# Minibinder variants at a sea anemone glutathione transferase interface

A phenylalanine on a target loop, contacted by two helices of the starting binder, is the most distinctive residue of this site on a glutathione transferase from Actiniaria (sea anemones). Beside it lies a target helix with a largely nonpolar face, and nearby strands and loops offer hydrogen-bond partners.

Target sequence, which may be one domain of the protein: MSKPAIGYWNVRGLAEGILYLLNYTKTDYELVEYVTGDGPDYNKDGWLSVKEKLGLPFPNLPYYVEGDLKFTQSLAIMRHIASKHDLCGKTVEQRAFCDCLSLESLDFILGFVKATYFCQNFDEDIKVYLKNIRTNVKRFANYLGEKPYMTGQDITFADFMFWEAMDQLRTLDPTVFDEHPNLKNYMKRIAELPGMKEYLSFQESSARPISNKMAKWGTKFIARPSN

Starting minibinder, 87 residues: SNLSDEEYKQRLYAAPLYLARVVLTQGGLITFEVFKEAQSILYGEEGKDDEDYEDYTEEEYNKKFPTWNAQFNHMQKVKSRFAKFIK

A model of the two together, with the target as the first chain:
């Protein structure tokens, strides 16, 4: 296959930033989606039946296949795509901050998954999470400052990982950016980029949920808030 | 084992983050290997002698917890037992 193939579950989860980046760079790609069965066992046979047959050195999801190049890890995949388009930062310093922000965004998504999958009592525990997460949101808002993109004047792949993390959060709590107009403006700025804008329209029309079926929240499609 | 309150809190924080990564990549399955790693994060090397530490074989684990719901509910119970050591 001459064009890249991306494999993941049929949810946004950890991999949606890859799709944002592919669409922003106007890369032709194939999305291979794996479906988890319904509860109570959430059967994964569709993935497990092919997992060891794809030639991946470290079989996992998401994966990337482009000819003989086959590998995993969502941020490694994003960096590979971004490197073809000069979206990894233009200086040593910009590259360092691109790495830092992408990893901070991944950490944020992991904390979000902890709160939305592994809570004891979702209705009560999510209130505590949402109160506490505002410190992190403020740190991101302060770091963004007046910059058009998170690392400065140049967009990098970290913006797409970060945007997804923030979009998942604001879908859970649409008030989370009320004290941070620069983040609201940033979210709109990224969403209106060519390629990104078209993909987000497709994402909504295809009703992709945020979370896997075993989560306490986001297992069905939820429209993002207007702002 | 006599961990400080902060050490207990750190372990209670770290194990769910490991599980969060597993669920995002593997679809939420708490396999025997995942359960072992999560319990190891909670108890550490010294905690393997604790009476609450569960030293299953893979066959025993799979037979006792054959579904994701059984695995999830059990992992929450293990976490809850560990949390009782926090003042």
């Amino acid at each position: 296959m001459s064009k890249p193939a991306i494999g993941y579950w049929n949810v946004r989860g950890l991999a949606e930033g890859i799709l944002y980046l592919l669409n922003y760079t106007k890369t032709d790609y194939e999305l291979v989606e794996y479906v988890t069965g319904d509860g109570p066992d959430y059967n994964k046979d569709g993935w497990l039946s092919v997992k060891e047959k794809l030639g991946l050195p470290f079989p996992n999801l998401p994966y990337y296949v482009e000819g003989d190049l086959k590998f995993t890890q969502s941020l490694a995949i994003m960096r590979h795509i971004a490197s073809k388009h000069d979206l990894c930062g233009k200086t040593v310093e910009q590259r360092a901050f691109c790495d830092c922000l992408s990893l901070e965004s991944l950490d944020f998504i992991l904390g979000f998954v902890k709160a939305t999958y592994f809570c004891q009592n979702f209705d009560e525990d999510i209130k505590v999470y949402l109160k506490n997460i505002r410190t992190n949101v403020k740190r991101f808002a302060n770091y963004l400052g007046e910059k058009p993109y998170m690392t400065g004047q140049d967009i990098t792949f970290a913006d797409f990982m970060f945007w997804e993390a923030m979009d998942q959060l604001r879908t859970l709590d649409p008030t989370v950016f009320d004290e941070h107009p620069n983040l609201k403006n940033y979210m709109k700025r990224i969403a209106e980029l060519p390629g990104m804008k078209e993909y987000l329209s497709f994402q909504e029309s295809s009703a992709r949920p945020i979370s896997n079926k075993m989560a306490k929240w986001g297992t069905k499609f939820i429209a993002r808030p207007s702002n | 084992s006599n961990l400080s309150d902060e050490e207990y809190k750190q372990r209670l924080y770290a194990a769910p983050l490991y599980l969060a990564r597993v669920v995002l990549t593997q679809g939420g399955l708490i396999t025997f290997e995942v359960f072992k790693e999560a319990q190891s994060i909670l108890y550490g090397e010294e905690g393997k002698d604790d009476e609450d530490y569960e030293d299953y074989t893979e066959e025993e684990y799979n037979k006792k917890f054959p579904t994701w719901n059984a695995q999830f509910n059990h992992m929450q119970k293990v976490k809850s037992r560990f949390a009782k050591f926090i003042k």

Binder helix 1 lies against target Leu110, Val113, Lys114 and the loop phenylalanine, Phe118, and the backbone at its end hydrogen-bonds to target Tyr8, Trp9, Lys44 and Asn212. Binder helix 5 meets target Tyr42, Phe118, Met214 and Lys216. All structures are models, and all effects on binding are predicted from them rather than measured. Each variant is made from, and compared with, the working design, meaning the best design up to that point. Mutations are always in the binder.

1. Arg21Val/Leu24Lys changes two residues of helix 1. Arg21 only grazes target Gln73, Leu106 and Leu110, while Leu24 rests on target Gly13, Leu14 and Val113 and hydrogen-bonds through its backbone to Tyr8. With both mutations applied, predicted binding is greatly reduced. The variant has no reliable bound arrangement. A charged lysine in a nonpolar pocket is the likely cause, although its effect cannot be separated from that of the valine.

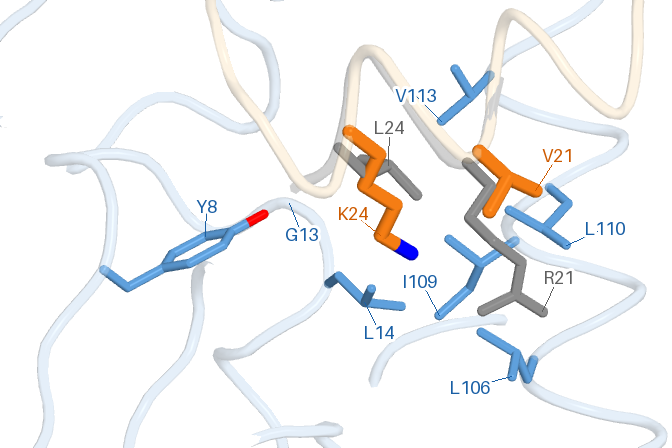
Arg21Val/Leu24Lys is overlaid on the working design's pose, with old side chains in gray, new ones in orange and target residues, including Tyr8, Leu14, Leu110 and Val113, in blue. Here and below, any dashes link polar atoms that lie close in one sampled model; the text follows the consensus of the predictions, so the two can differ.

2. Gln26Phe replaces the last residue of helix 1, whose backbone hydrogen-bonds to target Lys44. The computed verdict is a large loss. The binder cannot be placed with confidence. A backbone contact does not by itself explain a side-chain preference, but the rigid ring may fit poorly where the helix ends against the target.

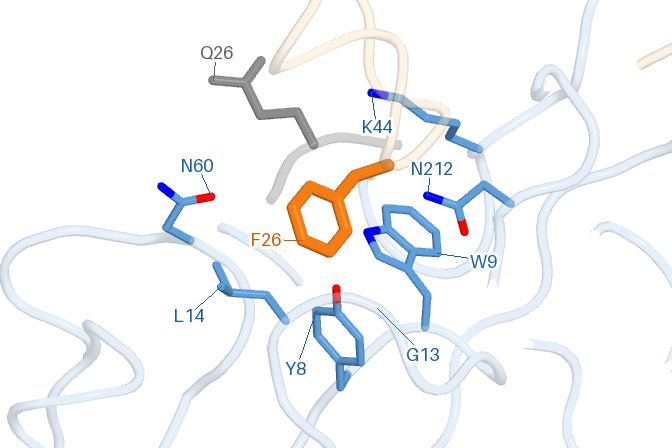
Gln26Phe is overlaid on the working design's pose near target Tyr8, Trp9, Lys44 and Asn60.

3. Gly27Glu alters the loop after helix 1, where the glycine lightly touches target Trp9, Lys44, Asn212 and Met214. In this variant, the modelled interaction is weakened. No dependable pose emerges. The turn may need glycine's small size or its unusual range of backbone angles.

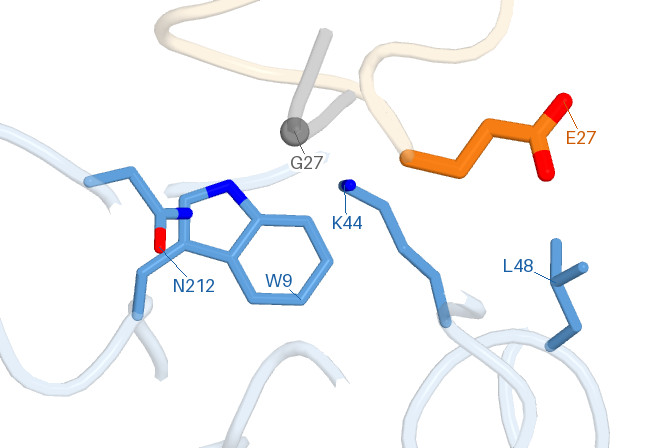
Gly27Glu is shown with target Trp9, Lys44, Leu48 and Asn212.

4. Leu17Phe enlarges a helix 1 residue that lies against target Leu110. Predicted affinity following the mutation turns out lower. The binder's position becomes uncertain, perhaps because a flat ring matches the target leucine less well than a branched side chain does.

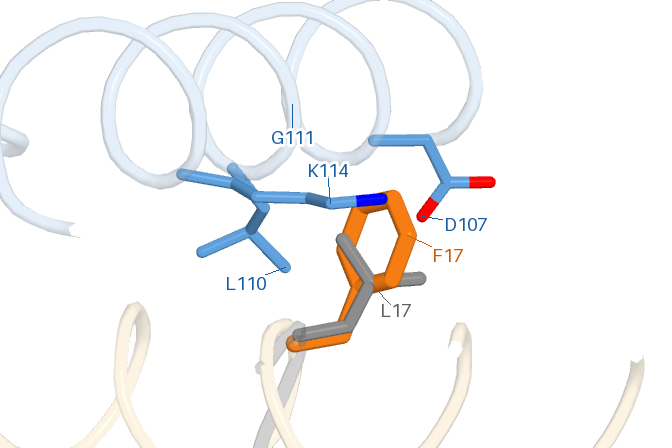
Leu17Phe is shown with target Asp107, Leu110, Gly111 and Lys114.

5. Tyr13Thr shrinks a helix 1 residue that has no persistent target contact. With it applied, binding is predicted to be enhanced, and the variant becomes the working design. The threonine makes no lasting contact either, and binder Val23 loses its packing against target Met214. The contacts do not explain the gain.

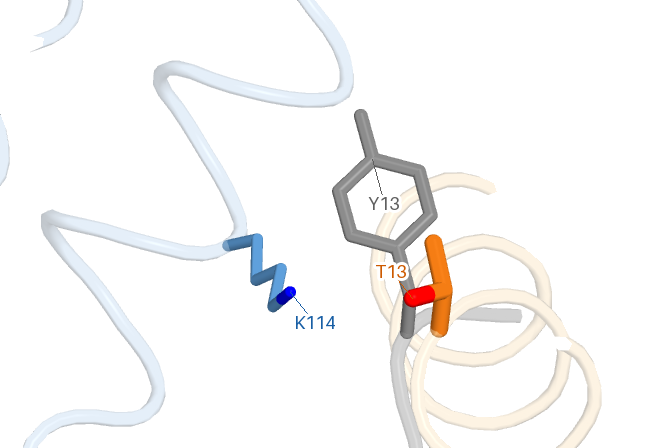
Tyr13Thr is shown with target Lys114.

6. Arg21Ala/Leu29Phe shortens Arg21, which now rests on target Leu110, and enlarges a loop residue that brushes target Asp41 and Lys44. The predicted verdict is a large loss. The complex is too uncertain to assign contacts. Lost packing from the arginine's nonpolar stem, crowding by the new ring, or both could be responsible.

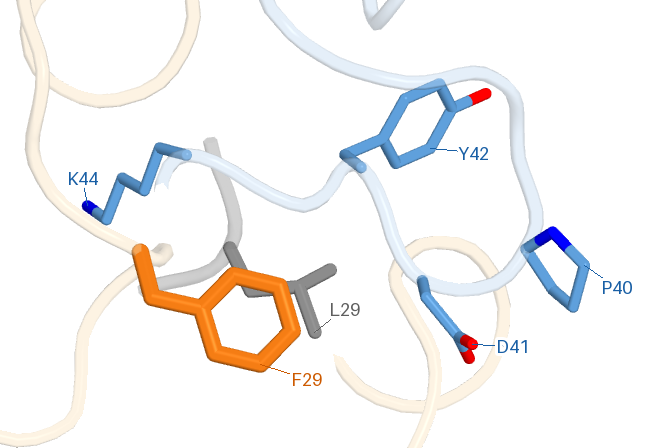
Leu29Phe is overlaid on the working design's pose near target Pro40, Asp41, Tyr42 and Lys44.

7. Trp68Pro replaces the first residue of helix 5, which contacts target Tyr42, Phe118 and Met214. In this variant, the modelled interaction is greatly strengthened, and the mutation is carried forward. Pro68 sits against target Tyr42, Asn43 and Lys44. Binder Val23 gains contact with target Val113, and binder Leu24 with target Ile109. The backbone hydrogen bond to target Lys44 passes from binder Gln26 to Gly27, and binder Phe72 leaves target Lys216. Proline suits the start of a helix, and removing the bulky indole may let helix 1 settle more closely onto the target.

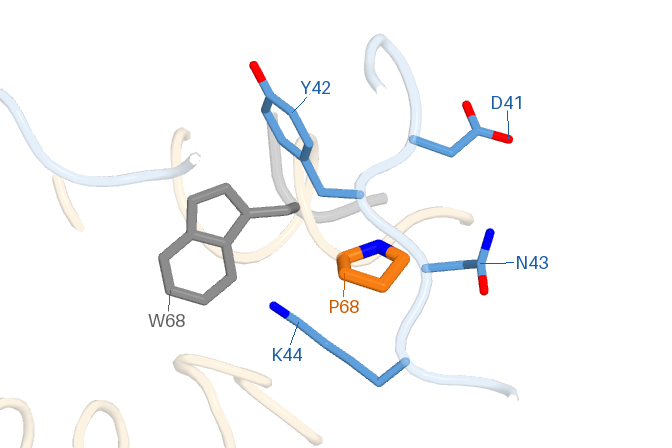
Trp68Pro is shown with target Asp41, Tyr42, Asn43 and Lys44, with the previous binder overlaid on the new pose.

8. Leu24Phe changes the leucine that now lies among target Gly13, Leu14, Ile109 and Val113, its backbone bonded to Tyr8. Computed affinity turns out much lower. The phenylalanine keeps only target Leu14 and Val113. Hydrogen bonds also disappear between binder Thr25 and target Trp9, binder Gly27 and target Asn212, and binder Gln76 and target Tyr117. The ring is probably too bulky for the pocket and displaces the surrounding backbone.

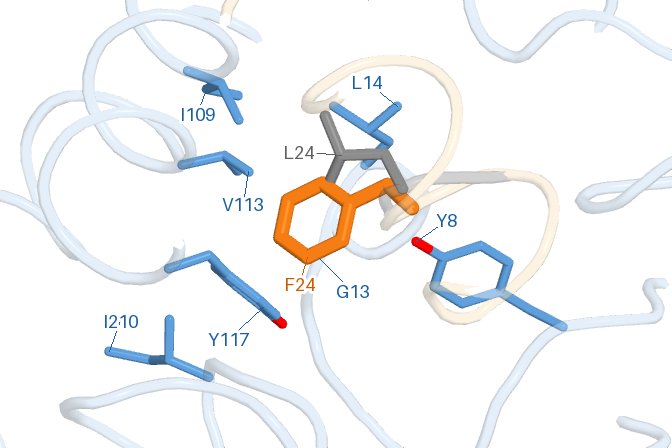
Leu24Phe is shown with target Tyr8, Gly13, Leu14, Ile109 and Val113.

9. Gly27Gln adds a side chain to the loop glycine, whose backbone now hydrogen-bonds to target Lys44 and Asn212. With it applied, predicted binding is sharply reduced. No trustworthy bound structure results. Since neutral glutamine and charged glutamate both fare poorly, space or backbone geometry is a likelier constraint than charge.

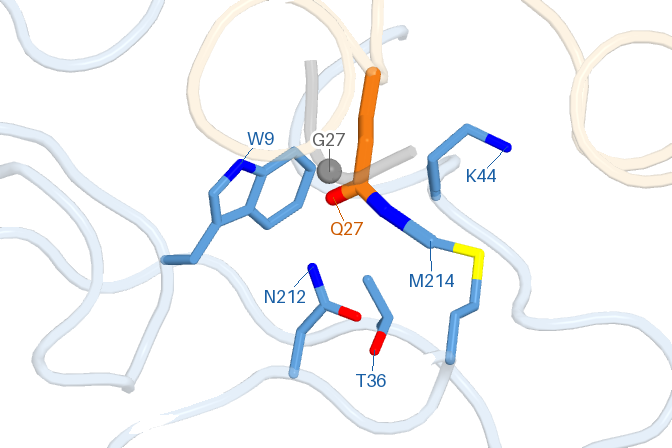
Gly27Gln is shown with target Trp9, Lys44, Asn212 and Met214.

10. Arg21Pro/Phe72Arg affects both contact helices. Arg21 lies on target Leu110, and Phe72 on target Tyr117, Phe118 and Met214. The computed verdict is a large loss. The binding mode is unresolved. Proline in mid-helix disrupts backbone hydrogen bonding, and arginine brings charge to a nonpolar patch, so either mutation could account for the result.

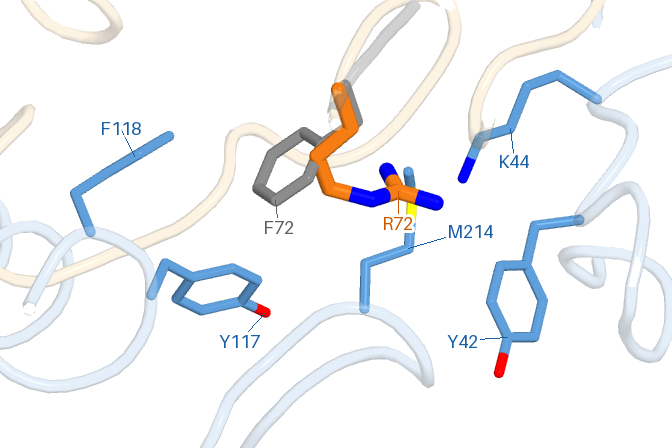
Phe72Arg is overlaid on the working design's pose near target Tyr42, Tyr117, Phe118 and Met214.

11. Ala20Phe enlarges a helix 1 residue that sits against target Leu110 and Val113. In this variant, the predicted interaction is severely weakened. The binder has no well-defined placement. The binder and target helices probably approach too closely here to admit a ring.

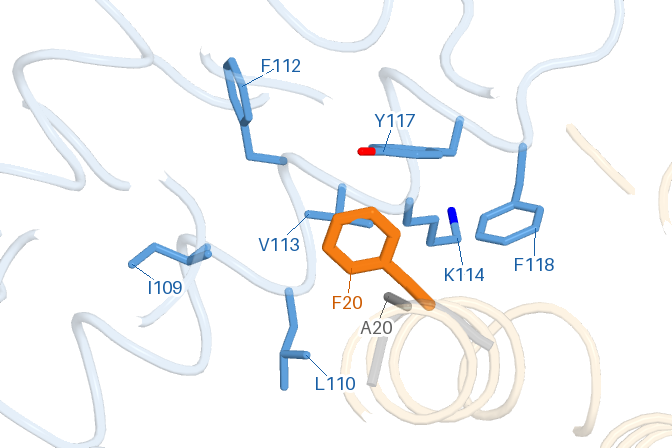
Ala20Phe is overlaid on the working design's pose near target Leu110, Val113, Lys114 and Phe118.

12. Leu17Met changes a residue that now contacts both Leu110 and Lys114 of the target. Predicted affinity turns out much lower. No reliable contacts can be assigned. Methionine is as nonpolar a choice as the earlier phenylalanine in broad terms, so the two results suggest that leucine's compact, branched shape matters here.

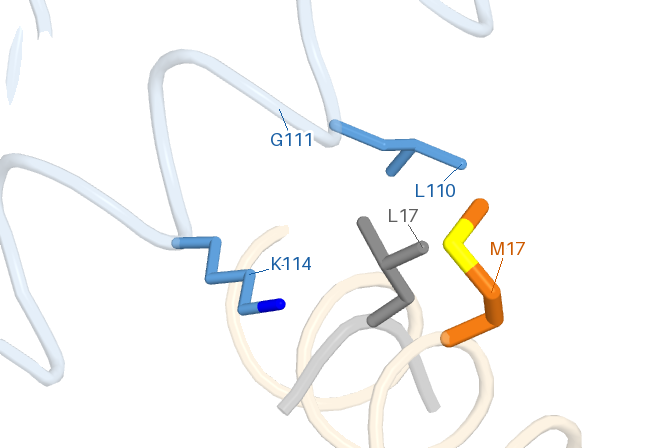
Leu17Met is shown with target Leu110, Gly111 and Lys114.

13. Leu24Met puts an unbranched chain where leucine meets target Gly13, Leu14, Ile109 and Val113. With it applied, binding is expected to be reduced. Methionine keeps the backbone bond to target Tyr8 and most of the packing, but exchanges target Ile109 for Tyr117, while binder Gln26 gains a hydrogen bond to target Asn60. The flexible chain appears to fit better than phenylalanine, yet less snugly than leucine.

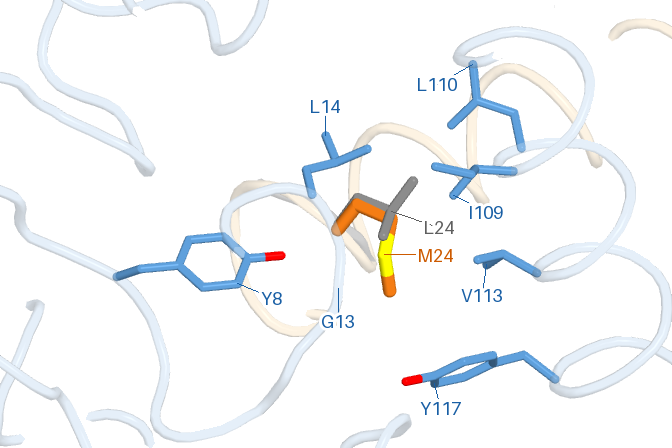
Leu24Met is shown with target Tyr8, Leu14, Ile109, Val113 and Tyr117.

14. Thr67Arg alters the loop residue just before helix 5, which rests on target Asp41. The modelled verdict is a large loss. Despite the chance of a salt bridge to that aspartate, no convincing pose is obtained. Threonine often caps the start of a helix, a role that arginine may fill poorly.

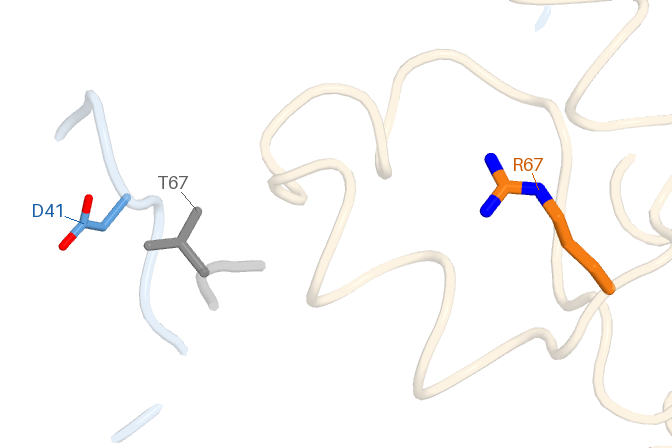
Thr67Arg is overlaid on the working design's pose beside target Asp41.

15. Ala20Asp replaces the methyl group facing target Leu110 and Val113 with an acidic side chain. In this variant, the computed interaction is greatly weakened. The binder's orientation is uncertain. Burying a carboxylate against nonpolar residues is probably costly, and, as with phenylalanine, the added size may also interfere.

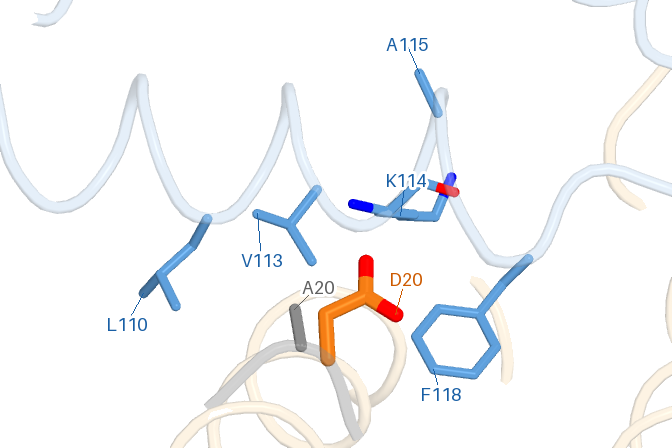
Ala20Asp is overlaid on the working design's pose near target Leu110, Val113 and Lys114.

16. Asn69Phe/Phe72Gln changes two residues of helix 5. Asn69 hydrogen-bonds to the backbone of target Pro40 and Asp41 and lies against Asp41 and Tyr42, while Phe72 contacts target Tyr117, Phe118 and Met214. Predicted affinity turns out much lower. Phe69 meets target Tyr42 and Met214 but makes neither hydrogen bond, and Gln72 retains only target Phe118. Binder Pro68 also loses target Asn43 and Lys44, and binder Leu17 loses target Lys114. The new ring apparently cannot make up for the lost bonds and packing, though neither mutation is tested alone.

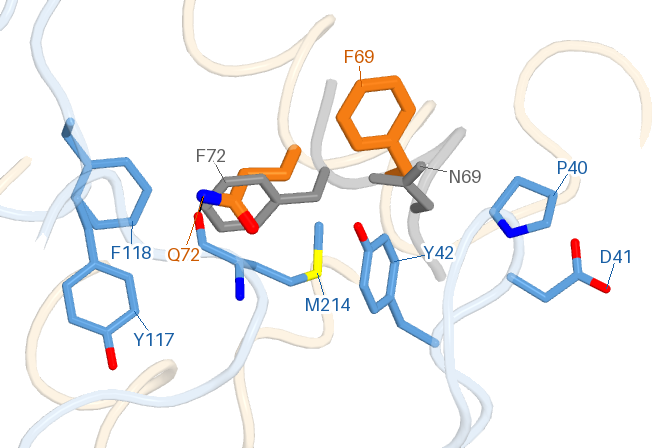
Asn69Phe/Phe72Gln is shown with target Pro40, Asp41, Tyr42, Tyr117, Phe118 and Met214.

17. Pro16Met replaces a helix 1 proline that touches target Lys114. With it applied, predicted binding is roughly maintained, and the working design stays as it is. Methionine keeps that contact and reaches target Phe118, while binder Ser80 loses its hydrogen bond to target Gln120. These changes may offset each other.

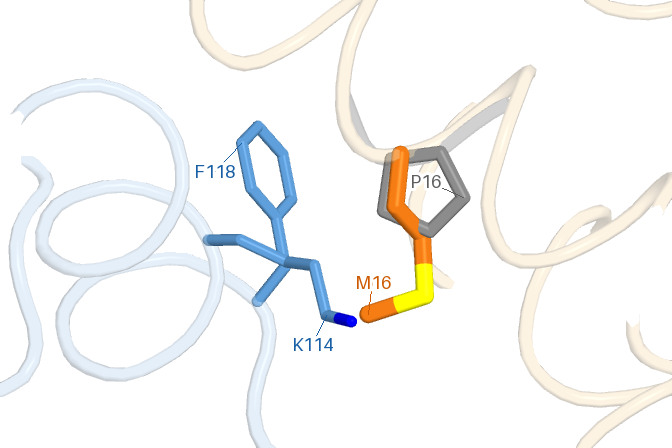
Pro16Met is shown with target Lys114 and Phe118.

18. Pro16Gln/Asn69Gly changes the proline on target Lys114 and the asparagine that engages target Pro40, Asp41 and Tyr42. The computed verdict is a gain, and both mutations are kept. Gln16 still contacts target Lys114 and adds a hydrogen bond to the backbone of target Phe118. Gly69 retains only the backbone-to-backbone bond with target Asp41. The new polar contact may help, and glycine may ease the approach to the target loop, but the gain can be assigned only to the pair.

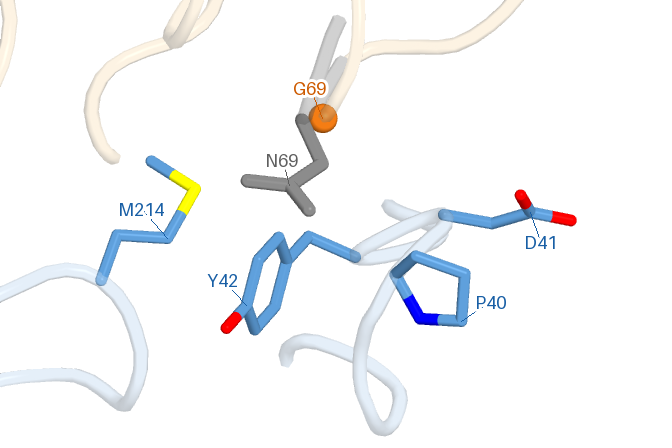
Asn69Gly is shown with target Pro40, Asp41, Tyr42 and Met214.

The best design of the series carries Tyr13Thr/Pro16Gln/Trp68Pro/Asn69Gly. Its interface is modelled with confidence, and it is predicted to bind far better than the starting design.

Final sequence: SNLSDEEYKQRLTAAQLYLARVVLTQGGLITFEVFKEAQSILYGEEGKDDEDYEDYTEEEYNKKFPTPGAQFNHMQKVKSRFAKFIK

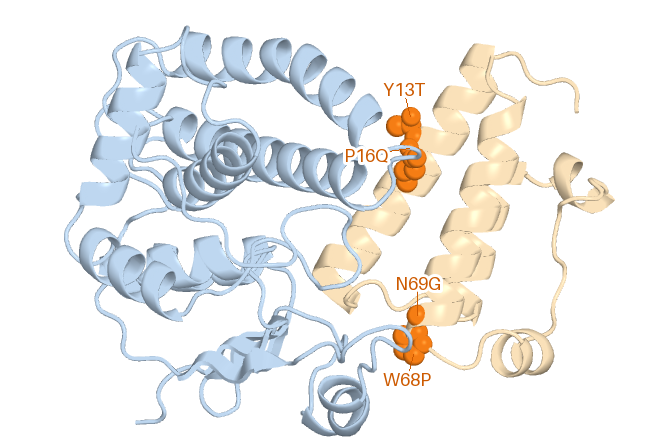
The final complex is shown with the target in pale blue, the binder in pale orange and the side chains that differ from the start as orange spheres.

The predictions favor a binder whose helix 1 closely matches the shape of the target's nonpolar surface. This means leucine at position 17 against target Leu110 and Lys114, alanine at 20 against target Leu110 and Val113, and leucine at 24 in the pocket formed by target Gly13, Leu14, Ile109 and Val113. They also favor glycine at 27, whose backbone joins those of binder residues 24 and 25 in hydrogen-bonding to target Tyr8, Trp9, Lys44 and Asn212. Binder Gln26 and Thr67 are preferred to the replacements tried. The case for keeping binder Arg21, Leu29 and Phe72 is less direct, because they change only in paired mutations.

Around target Phe118, the favored design supplies nonpolar packing from binder Leu19, Val23 and Phe72, while binder Gln16, Gln76 and Lys79 hydrogen-bond to the target backbone. At the start of helix 5, the predictions favor proline at 68 against target Tyr42 and Lys44, followed by a residue that keeps the backbone bond to target Asp41, here glycine in combination with Gln16. Threonine is preferred to tyrosine at binder position 13, for no evident structural reason. The predictions disfavor bulk or negative charge at 20, long side chains at 27, and probably charge at 24. Even the nonpolar exchange of leucine for methionine or phenylalanine at 17 or 24 is expected to weaken binding.